Engineer: The surface this nanobody covers is a patch of helix and loop on the gamma subunit of dissimilatory sulfite reductase from Lawsonia intracellularis.

Target: MAEVIYKGKNFEVDEDGFLLNFENWGPEWVDYVKESEGISEVTDAHRKIIEFLQDYYKKNGIAPMVRIISKNTGYKLKEIYEFFPSGPGKGACRMAGLPKPTGCV

Starting nanobody: QVQLVETGGGLVQPGGSLKLSCAASGSISSFNWMGWYRQAPGKQRELVATMYSGGEAESEDSVKGRFTISRDNAKNTVYLQMNSLKPEDTAVYYCNAVRALGGRREYWGQGTQVTVSS

Folding the sequences together gives this model.
């Protein structure tokens, strides 16, 4: 367990930087991940993917594979990797406040 | 500065096979994706295949089922296996890599000629 302090807010994270407590997910966490990823602006495309990830995880108990993200959001794999510089796992799932995904992401 | 060097091009008969290599001067795991493009004389450069950092591979419809992209992270090399080659596959093939973290940067190789002719 580790700690991230961002603009006065404290977040508990796992050893790979994933949020441990989803109840702490919010705009400050999204802003932190945006800055750490070098994303200039969180767009509607980012939000659509984040919302899908959160909804999928809520229903299934696991994070979706990137091809499932692509199928359900309509964005191609290359677009998803463009939107999230560290990719769908470290980038998108982390920004969405999900635990570190297992398997092929 | 990253350098990409393509090898493996040449002359091949229709129906034949070639395997292209793209060696990177640095770790390929740092790229969001690497890919192959091709440019035939008088035509625009077109995407052929993409290898994402997560291990996903895609081939474009024009070559799907015939071309397969793969990688060897230990050798910092990406490959394009080209099977069932057709004269329409004749082109200069270029390796490309994109790194987004720390400011988006795009790298291109010099290209390798593939000629499919009787």
């Amino acid at each position: 367990m580790a700690e991230v302090i961002y603009k006065g807010k404290n977040f508990e994270v796992d050893e790979d930087g994933f949020l441990l407590n989803f109840e702490n997910w919010g705009p400050e966490w999204v802003d932190y991940v945006k800055e750490s990823e070098g994303i200039s602006e969180v767009t509607d495309a980012h939000r659509k993917i984040i919302e899908f990830l959160q909804d999928y995880y809520k229903k299934n108990g696991i994070a979706p594979m990137v091809r499932i993200i692509s199928k359900n959001t309509g964005y191609k794999l290359k677009e998803i990797y463009e939107f999230f510089p560290s990719g769908p796992g470290k980038g998108a799932c982390r920004m969405a406040g999900l635990p570190k995904p297992t398997g092929c992401v | 500065q990253v350098q990409l060097v393509e090898t493996g091009g040449g002359l091949v008969q229709p129906g034949g096979s070639l395997k292209l290599s793209c060696a990177a001067s640095g770790s390929i795991s740092s790229f969001n994706w690497m890919g192959w493009y091709r440019q035939a004389p008088g035509k625009q450069r077109e995407l052929v295949a993409t290898m994402y950092s997560g291990g996903e591979a895609e081939s474009e419809d024009s070559v799907k089922g015939r071309f397969t992209i793969s990688r060897d992270n230990a050798k910092n090399t990406v490959y394009l296996q080209m099977n069932s080659l057709k004269p329409e596959d004749t082109a200069v093939y270029y390796c490309n890599a994109v790194r987004a973290l720390g400011g988006r940067r795009e790298y291109w190789g010099q290209g390798t000629q593939v000629t499919v002719s009787s």

Numbering is sequential along each chain, with no antibody scheme.

Analyst: The structures, and every verdict on binding, are computed rather than measured. Each replacement is made in the nanobody and compared with the running best.

Engineer: In CDR2, Gly54's backbone hydrogen-bonds to target Tyr81. How does Gly54Arg change affinity?

Analyst: It is predicted to lower it, so glycine stays. No reliable bound arrangement emerges; perhaps this turn needs glycine's flexibility.

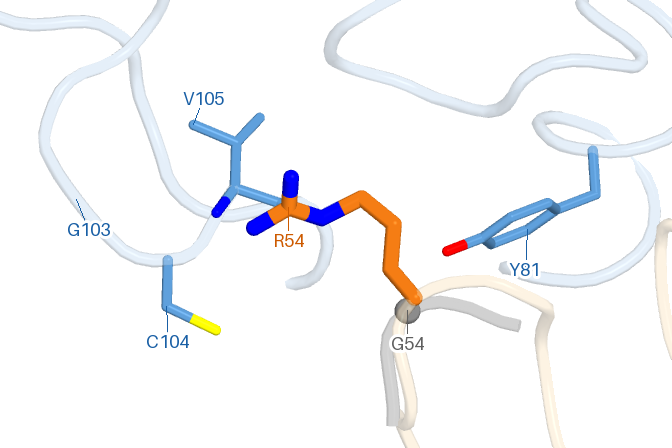
Gly54Arg near target Tyr81 and Val105, with the old side chain gray, the new orange and target residues blue. Dashes in these pictures mark polar contacts in a single prediction; the text counts only contacts that most of the models share.

Engineer: In CDR1, Asn32 hydrogen-bonds to the target backbone at Tyr81 and Pro85. Is Asn32Ser a help or a hindrance?

Analyst: A predicted help, and it joins the running best. Serine keeps the Pro85 bond and rests against Tyr81, suggesting that a shorter polar group fits better.

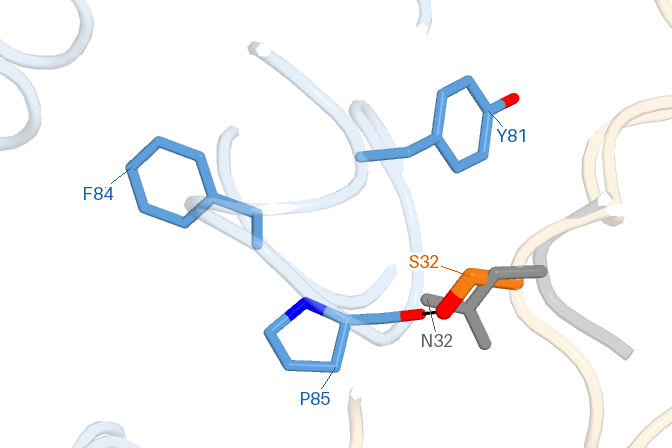
Asn32Ser beside target Tyr81 and Pro85.

Engineer: Gly102 in CDR3 only grazes target Glu37. Which way does affinity move with Gly102Arg?

Analyst: Upward, as modelled, and we keep it. Arginine also just grazes Glu37, so the contacts don't explain the gain.

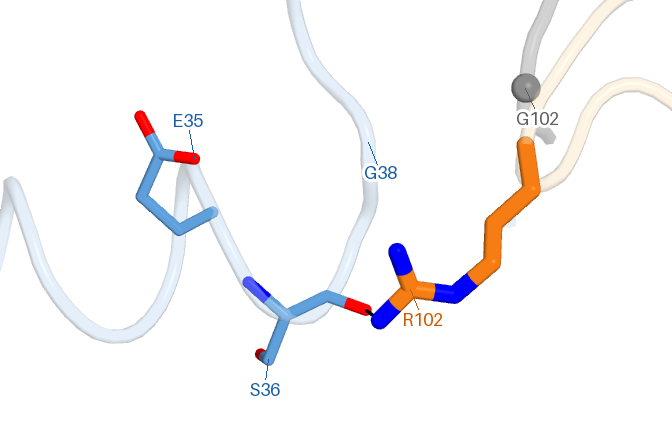
Gly102Arg near target Glu35 and Gly38.

Engineer: Ser53 in CDR2 brushes target Tyr81. Does Ser53Val do anything to binding?

Analyst: Not really, by prediction, so serine remains. Valine sits more fully against Tyr81, to no evident benefit.

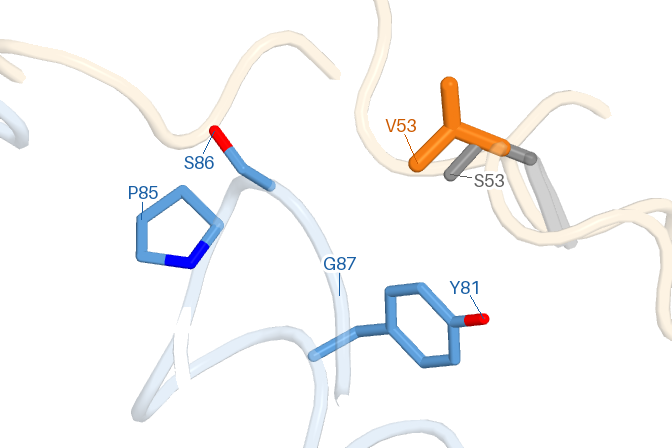
Ser53Val near target Tyr81 and Pro85.

Engineer: Leu101 in CDR3 leans on target Glu37 and Pro85. Is Leu101Gly tolerated?

Analyst: Yes, and predicted affinity improves greatly, making this the running best. Glycine only skims target Gly38 and Pro85, but the binder's Ser32 and Arg99 now reach Pro85, and its Ala100 reaches target Glu82. Removing leucine seems to let the neighbours settle closer.

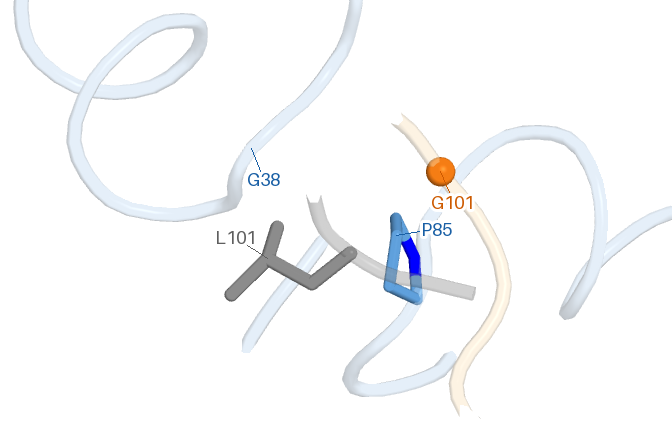
Leu101Gly near target Gly38 and Pro85, with the old binder overlaid on the new pose.

Engineer: Ser32 now touches target Pro85 and bonds to its backbone. What does Ser32Gln do to affinity?

Analyst: The prediction drops sharply, so serine stays. Glutamine still touches Pro85 but bonds to the target's Tyr81 backbone instead. The binder's Arg99, Ala100 and Arg102 lose contacts, as though the longer chain props CDR3 away.

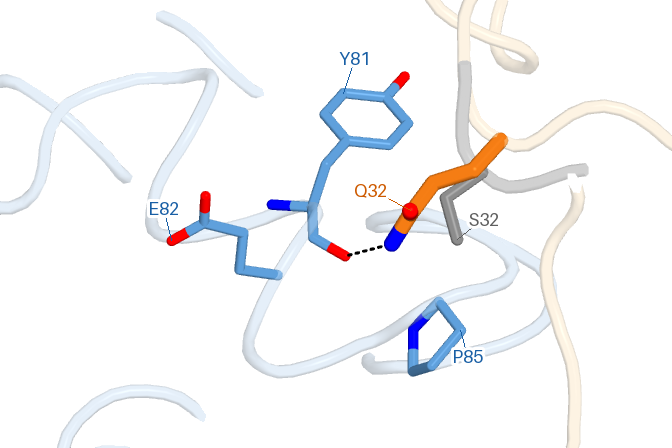
Ser32Gln among target Tyr81, Glu82 and Pro85.

Engineer: And your verdict on Ser32Asn, at that same contact with target Pro85?

Analyst: A large predicted hindrance, and it is dropped. Asparagine keeps serine's contacts, yet Arg99 leaves target Pro85 and Ala100 leaves target Glu82. Extra size is again the likely cause.

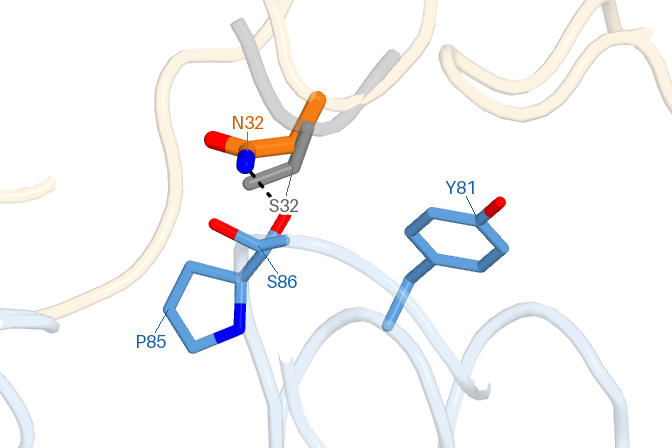
Ser32Asn beside target Tyr81 and Pro85.

Engineer: Ala100 in CDR3 lies against target Glu82 and Pro85. Where does Ala100Phe take affinity?

Analyst: Far downward in the model; alanine stays. The ring touches the same residues, and binder Thr50 meets target Lys78, but Ser32 and Arg99 lose Pro85 and binder Trp33 loses Glu82. The space looks too tight for a ring.

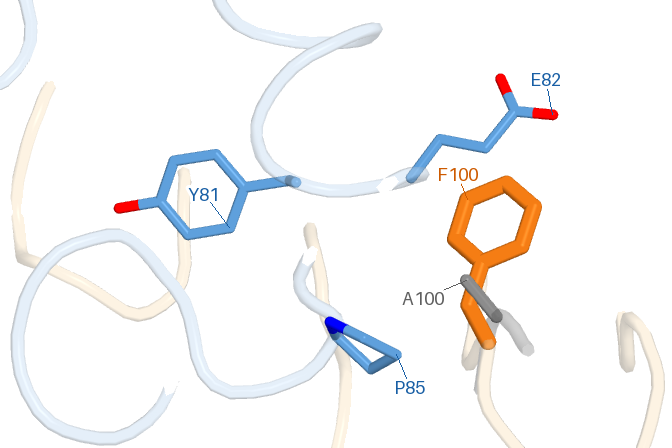
Ala100Phe beside target Glu82 and Pro85.

Engineer: Tyr52 in CDR2 covers target Leu77, Lys78 and Tyr81. Does Tyr52Gly affect binding?

Analyst: Yes, it is expected to weaken it, so tyrosine stays. Glycine hardly reaches Leu77 or Tyr81. Binder Tyr37 and Leu47 pick up Lys78 and Ser32 meets Tyr81, while Arg99 and Ala100 lose contacts. That shift apparently cannot replace the ring's broad surface.

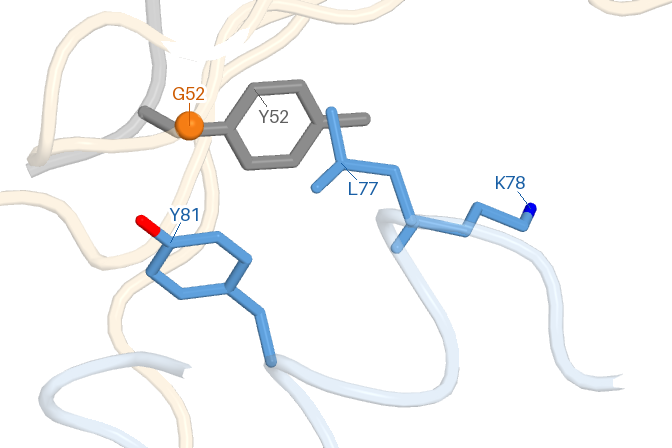
Tyr52Gly facing target Leu77, Lys78 and Tyr81.

Engineer: Glu56 in CDR2 touches target Leu77 and Tyr81, hydrogen-bonding to the latter. Is Glu56Gln tolerated?

Analyst: Yes, with predicted affinity about unchanged, and we keep glutamate. Glutamine retains the Leu77 contact and Tyr81 bond, and adds a bond to the target's Val105 backbone. The charge seems dispensable.

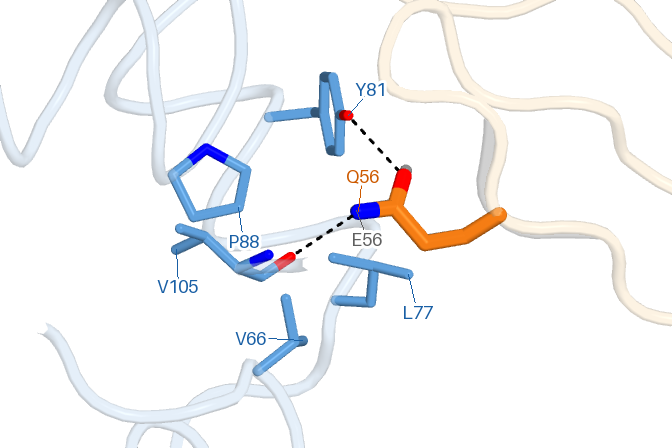
Glu56Gln near target Leu77, Tyr81 and Val105.

Engineer: Arg99 in CDR3 forms a salt bridge with target Glu37 and rests on Pro85. How does Arg99Ser change affinity?

Analyst: It is computed to lower it greatly; arginine stays. Serine holds no lasting contact, and Ser32 and Ala100 lose contacts too. It presumably lacks the reach and charge required.

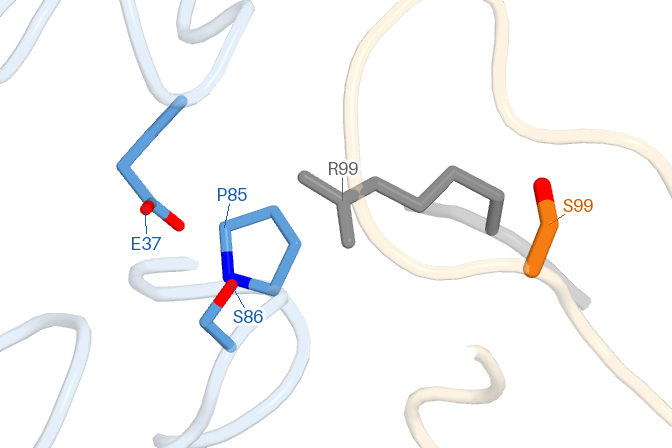
Arg99Ser near target Glu37 and Pro85.

Engineer: Glu58 in CDR2 lies against target Leu77. Does Glu58Trp help or hinder?

Analyst: It hinders badly in the prediction and is discarded. Tryptophan finds no stable contact, even with a hydrophobic leucine nearby. Its bulk may not fit, though the contacts say little about why the loss is so large.

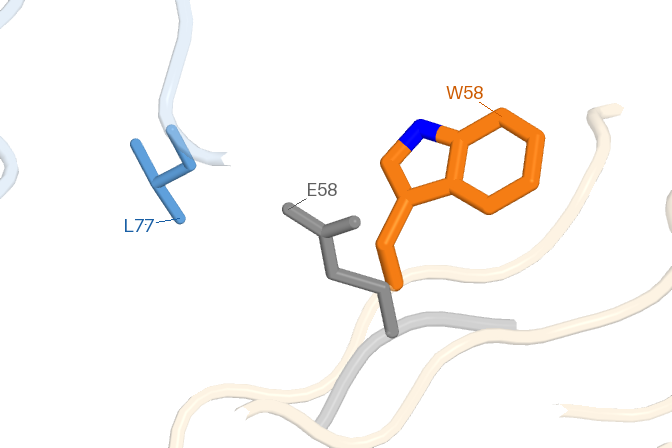
Glu58Trp near target Leu77.

Engineer: Back to Arg99, which spans target Glu37 and Pro85. Which direction does affinity go with Arg99Thr?

Analyst: Steeply downward, as predicted, so arginine remains. Threonine loses both partners, and Ala100 leaves target Glu82. Binder Arg102 trades its bonds to target Gly38 and the Glu35 side chain for one to the Glu35 backbone. Arg99 may anchor the whole loop.

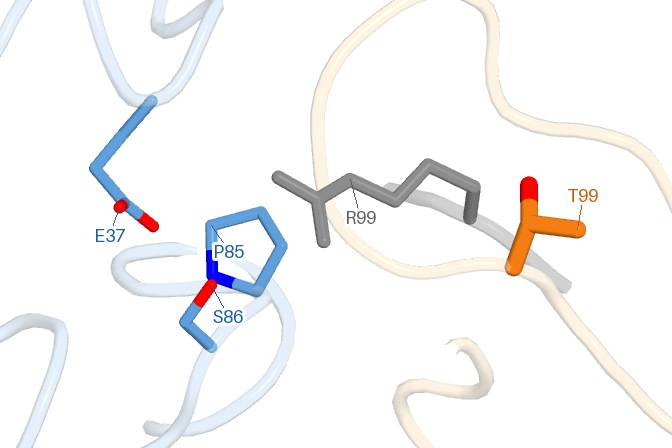
Arg99Thr near target Glu37 and Pro85.

Engineer: Does Gly54Pro, at the backbone bond to target Tyr81, do anything to binding?

Analyst: Yes, modelled binding weakens, and glycine stays. Proline, with no backbone NH to donate, touches target Val105 instead. Binder Ser53 takes over bonding to Tyr81, and Glu56 loses target Leu77. As with arginine, the turn may need glycine's freedom.

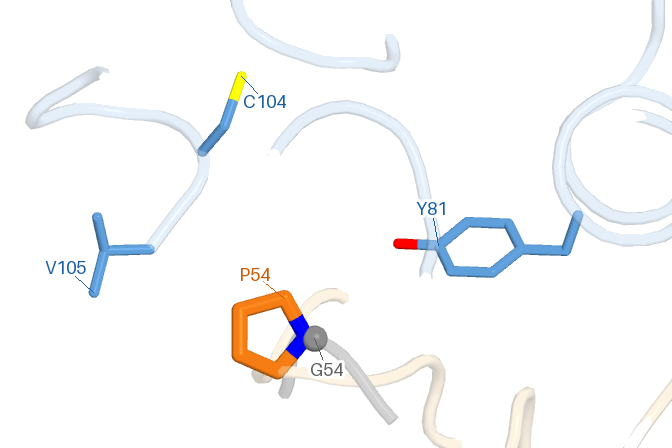
Gly54Pro near target Tyr81 and Val105.

Engineer: Gly101 skims target Gly38 and Pro85. Is Gly101Ala tolerated?

Analyst: No, predicted affinity is lost, so we keep glycine. The methyl meets Pro85, while Arg99 loses that contact and Ala100 loses target Glu82. Even a tiny side chain seems to displace its neighbours.

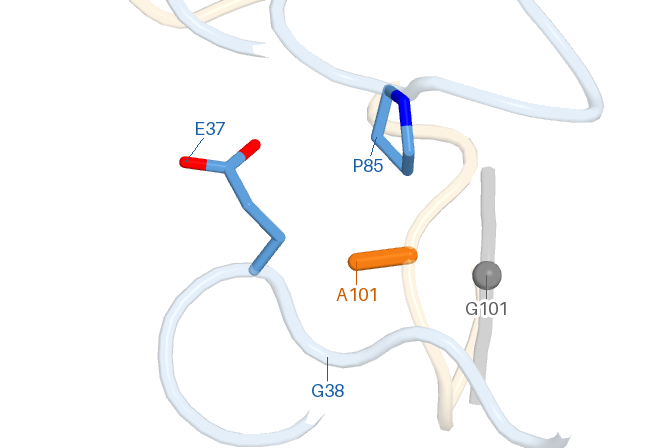
Gly101Ala near target Glu37, Gly38 and Pro85.

Engineer: How does Gly101Asp change affinity, at that same light touch on target Gly38 and Pro85?

Analyst: The expected fall is large, and glycine stays. Aspartate touches Pro85, Ser32 and Arg99 no longer lie against it, and Arg102 loses its bond to the target's Ile39 backbone. Crowding fits leucine, alanine and aspartate alike; repulsion from target Glu37 may add to it here.

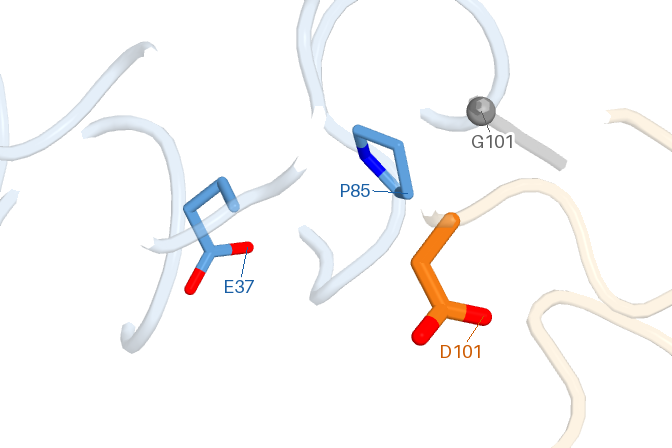
Gly101Asp near target Glu37 and Pro85, with the old binder overlaid on the new pose.

Engineer: What is your verdict on Tyr52Lys, where the ring covers target Leu77, Lys78 and Tyr81?

Analyst: A severe predicted hindrance, so tyrosine remains. There is no trustworthy bound structure to read. Losing the ring while bringing positive charge near target Lys78 could explain why it fares worse than glycine.

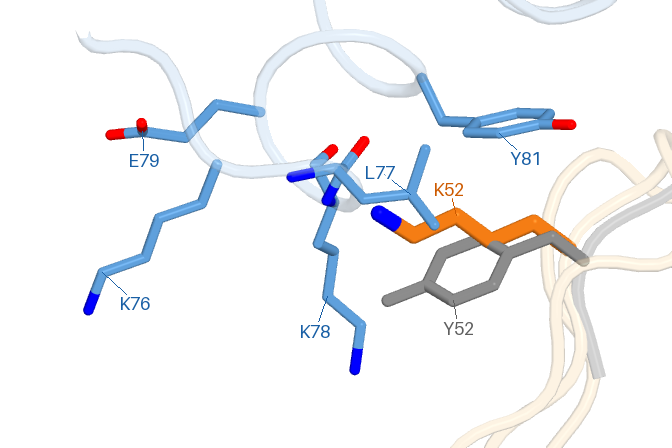
Tyr52Lys near target Leu77, Lys78 and Tyr81, with the variant overlaid on the earlier pose.

Engineer: Arg102 now forms a salt bridge with target Glu35, close to the like-charged Lys34. It also touches Gly38 and bonds to the Gly38 and Ile39 backbones. Where does affinity move with Arg102Leu?

Analyst: It stays about level in the model, and arginine is kept. Leucine preserves the backbone bond to Gly38 and lies along target Gly38, Ile39 and Ser40. That contact, and relief from Lys34, may offset the lost polar bonds.

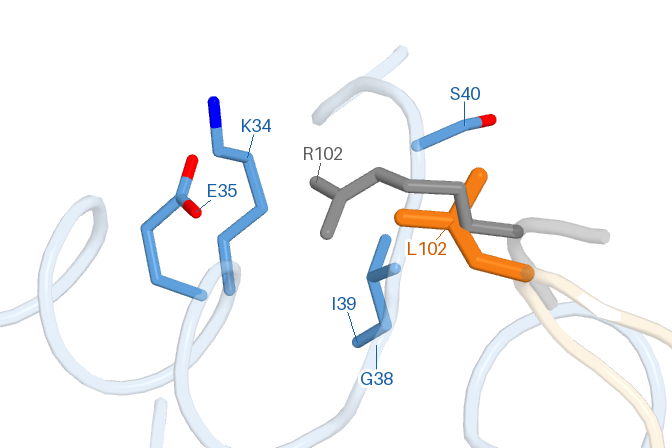
Arg102Leu along target Lys34, Glu35, Gly38, Ile39 and Ser40.

Engineer: Arg104 in CDR3 makes a salt bridge with target Glu82. Does Arg104Lys alter binding?

Analyst: Not really; the prediction is neutral and arginine stays. Lysine makes no persistent contact, so this bridge probably contributes little.

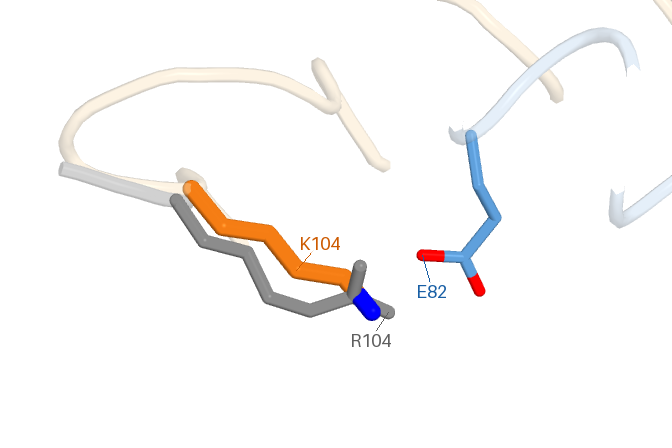
Arg104Lys near target Glu82.

Engineer: Which design comes out best overall?

Analyst: The one carrying Asn32Ser/Leu101Gly/Gly102Arg. It is predicted to bind far better than the start, with a confidently modelled interface.

Final nanobody: QVQLVETGGGLVQPGGSLKLSCAASGSISSFSWMGWYRQAPGKQRELVATMYSGGEAESEDSVKGRFTISRDNAKNTVYLQMNSLKPEDTAVYYCNAVRAGRGRREYWGQGTQVTVSS

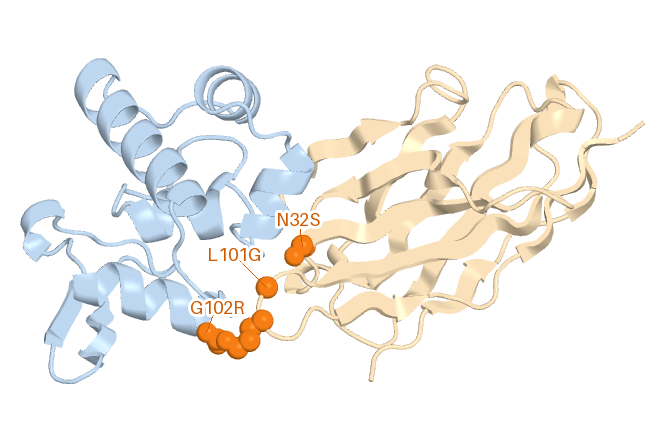
The final complex, with the target pale blue, the binder pale orange and the side chains from Asn32Ser/Leu101Gly/Gly102Arg as orange spheres.

Engineer: So what does this target want from a binder?

Analyst: The predictions favor aromatic cover over target Leu77, Lys78 and Tyr81, supplied by binder Tyr52 alongside Trp33, which is never varied. Beside them, they favor glycine at binder position 54 and glutamate over tryptophan at 58. Around target Pro85 they favor small binder residues: Ser32, Ala100 and Gly101. These apparently leave room for the long, positive Arg99 to reach both Pro85 and target Glu37.

There is more latitude at binder positions 53 (serine or valine), 56 (glutamate or glutamine), 102 (arginine or leucine) and 104 (arginine or lysine). The things to avoid are added bulk around Pro85, a short side chain at 99, a stiffer turn at 54, and losing the ring at 52, especially to lysine.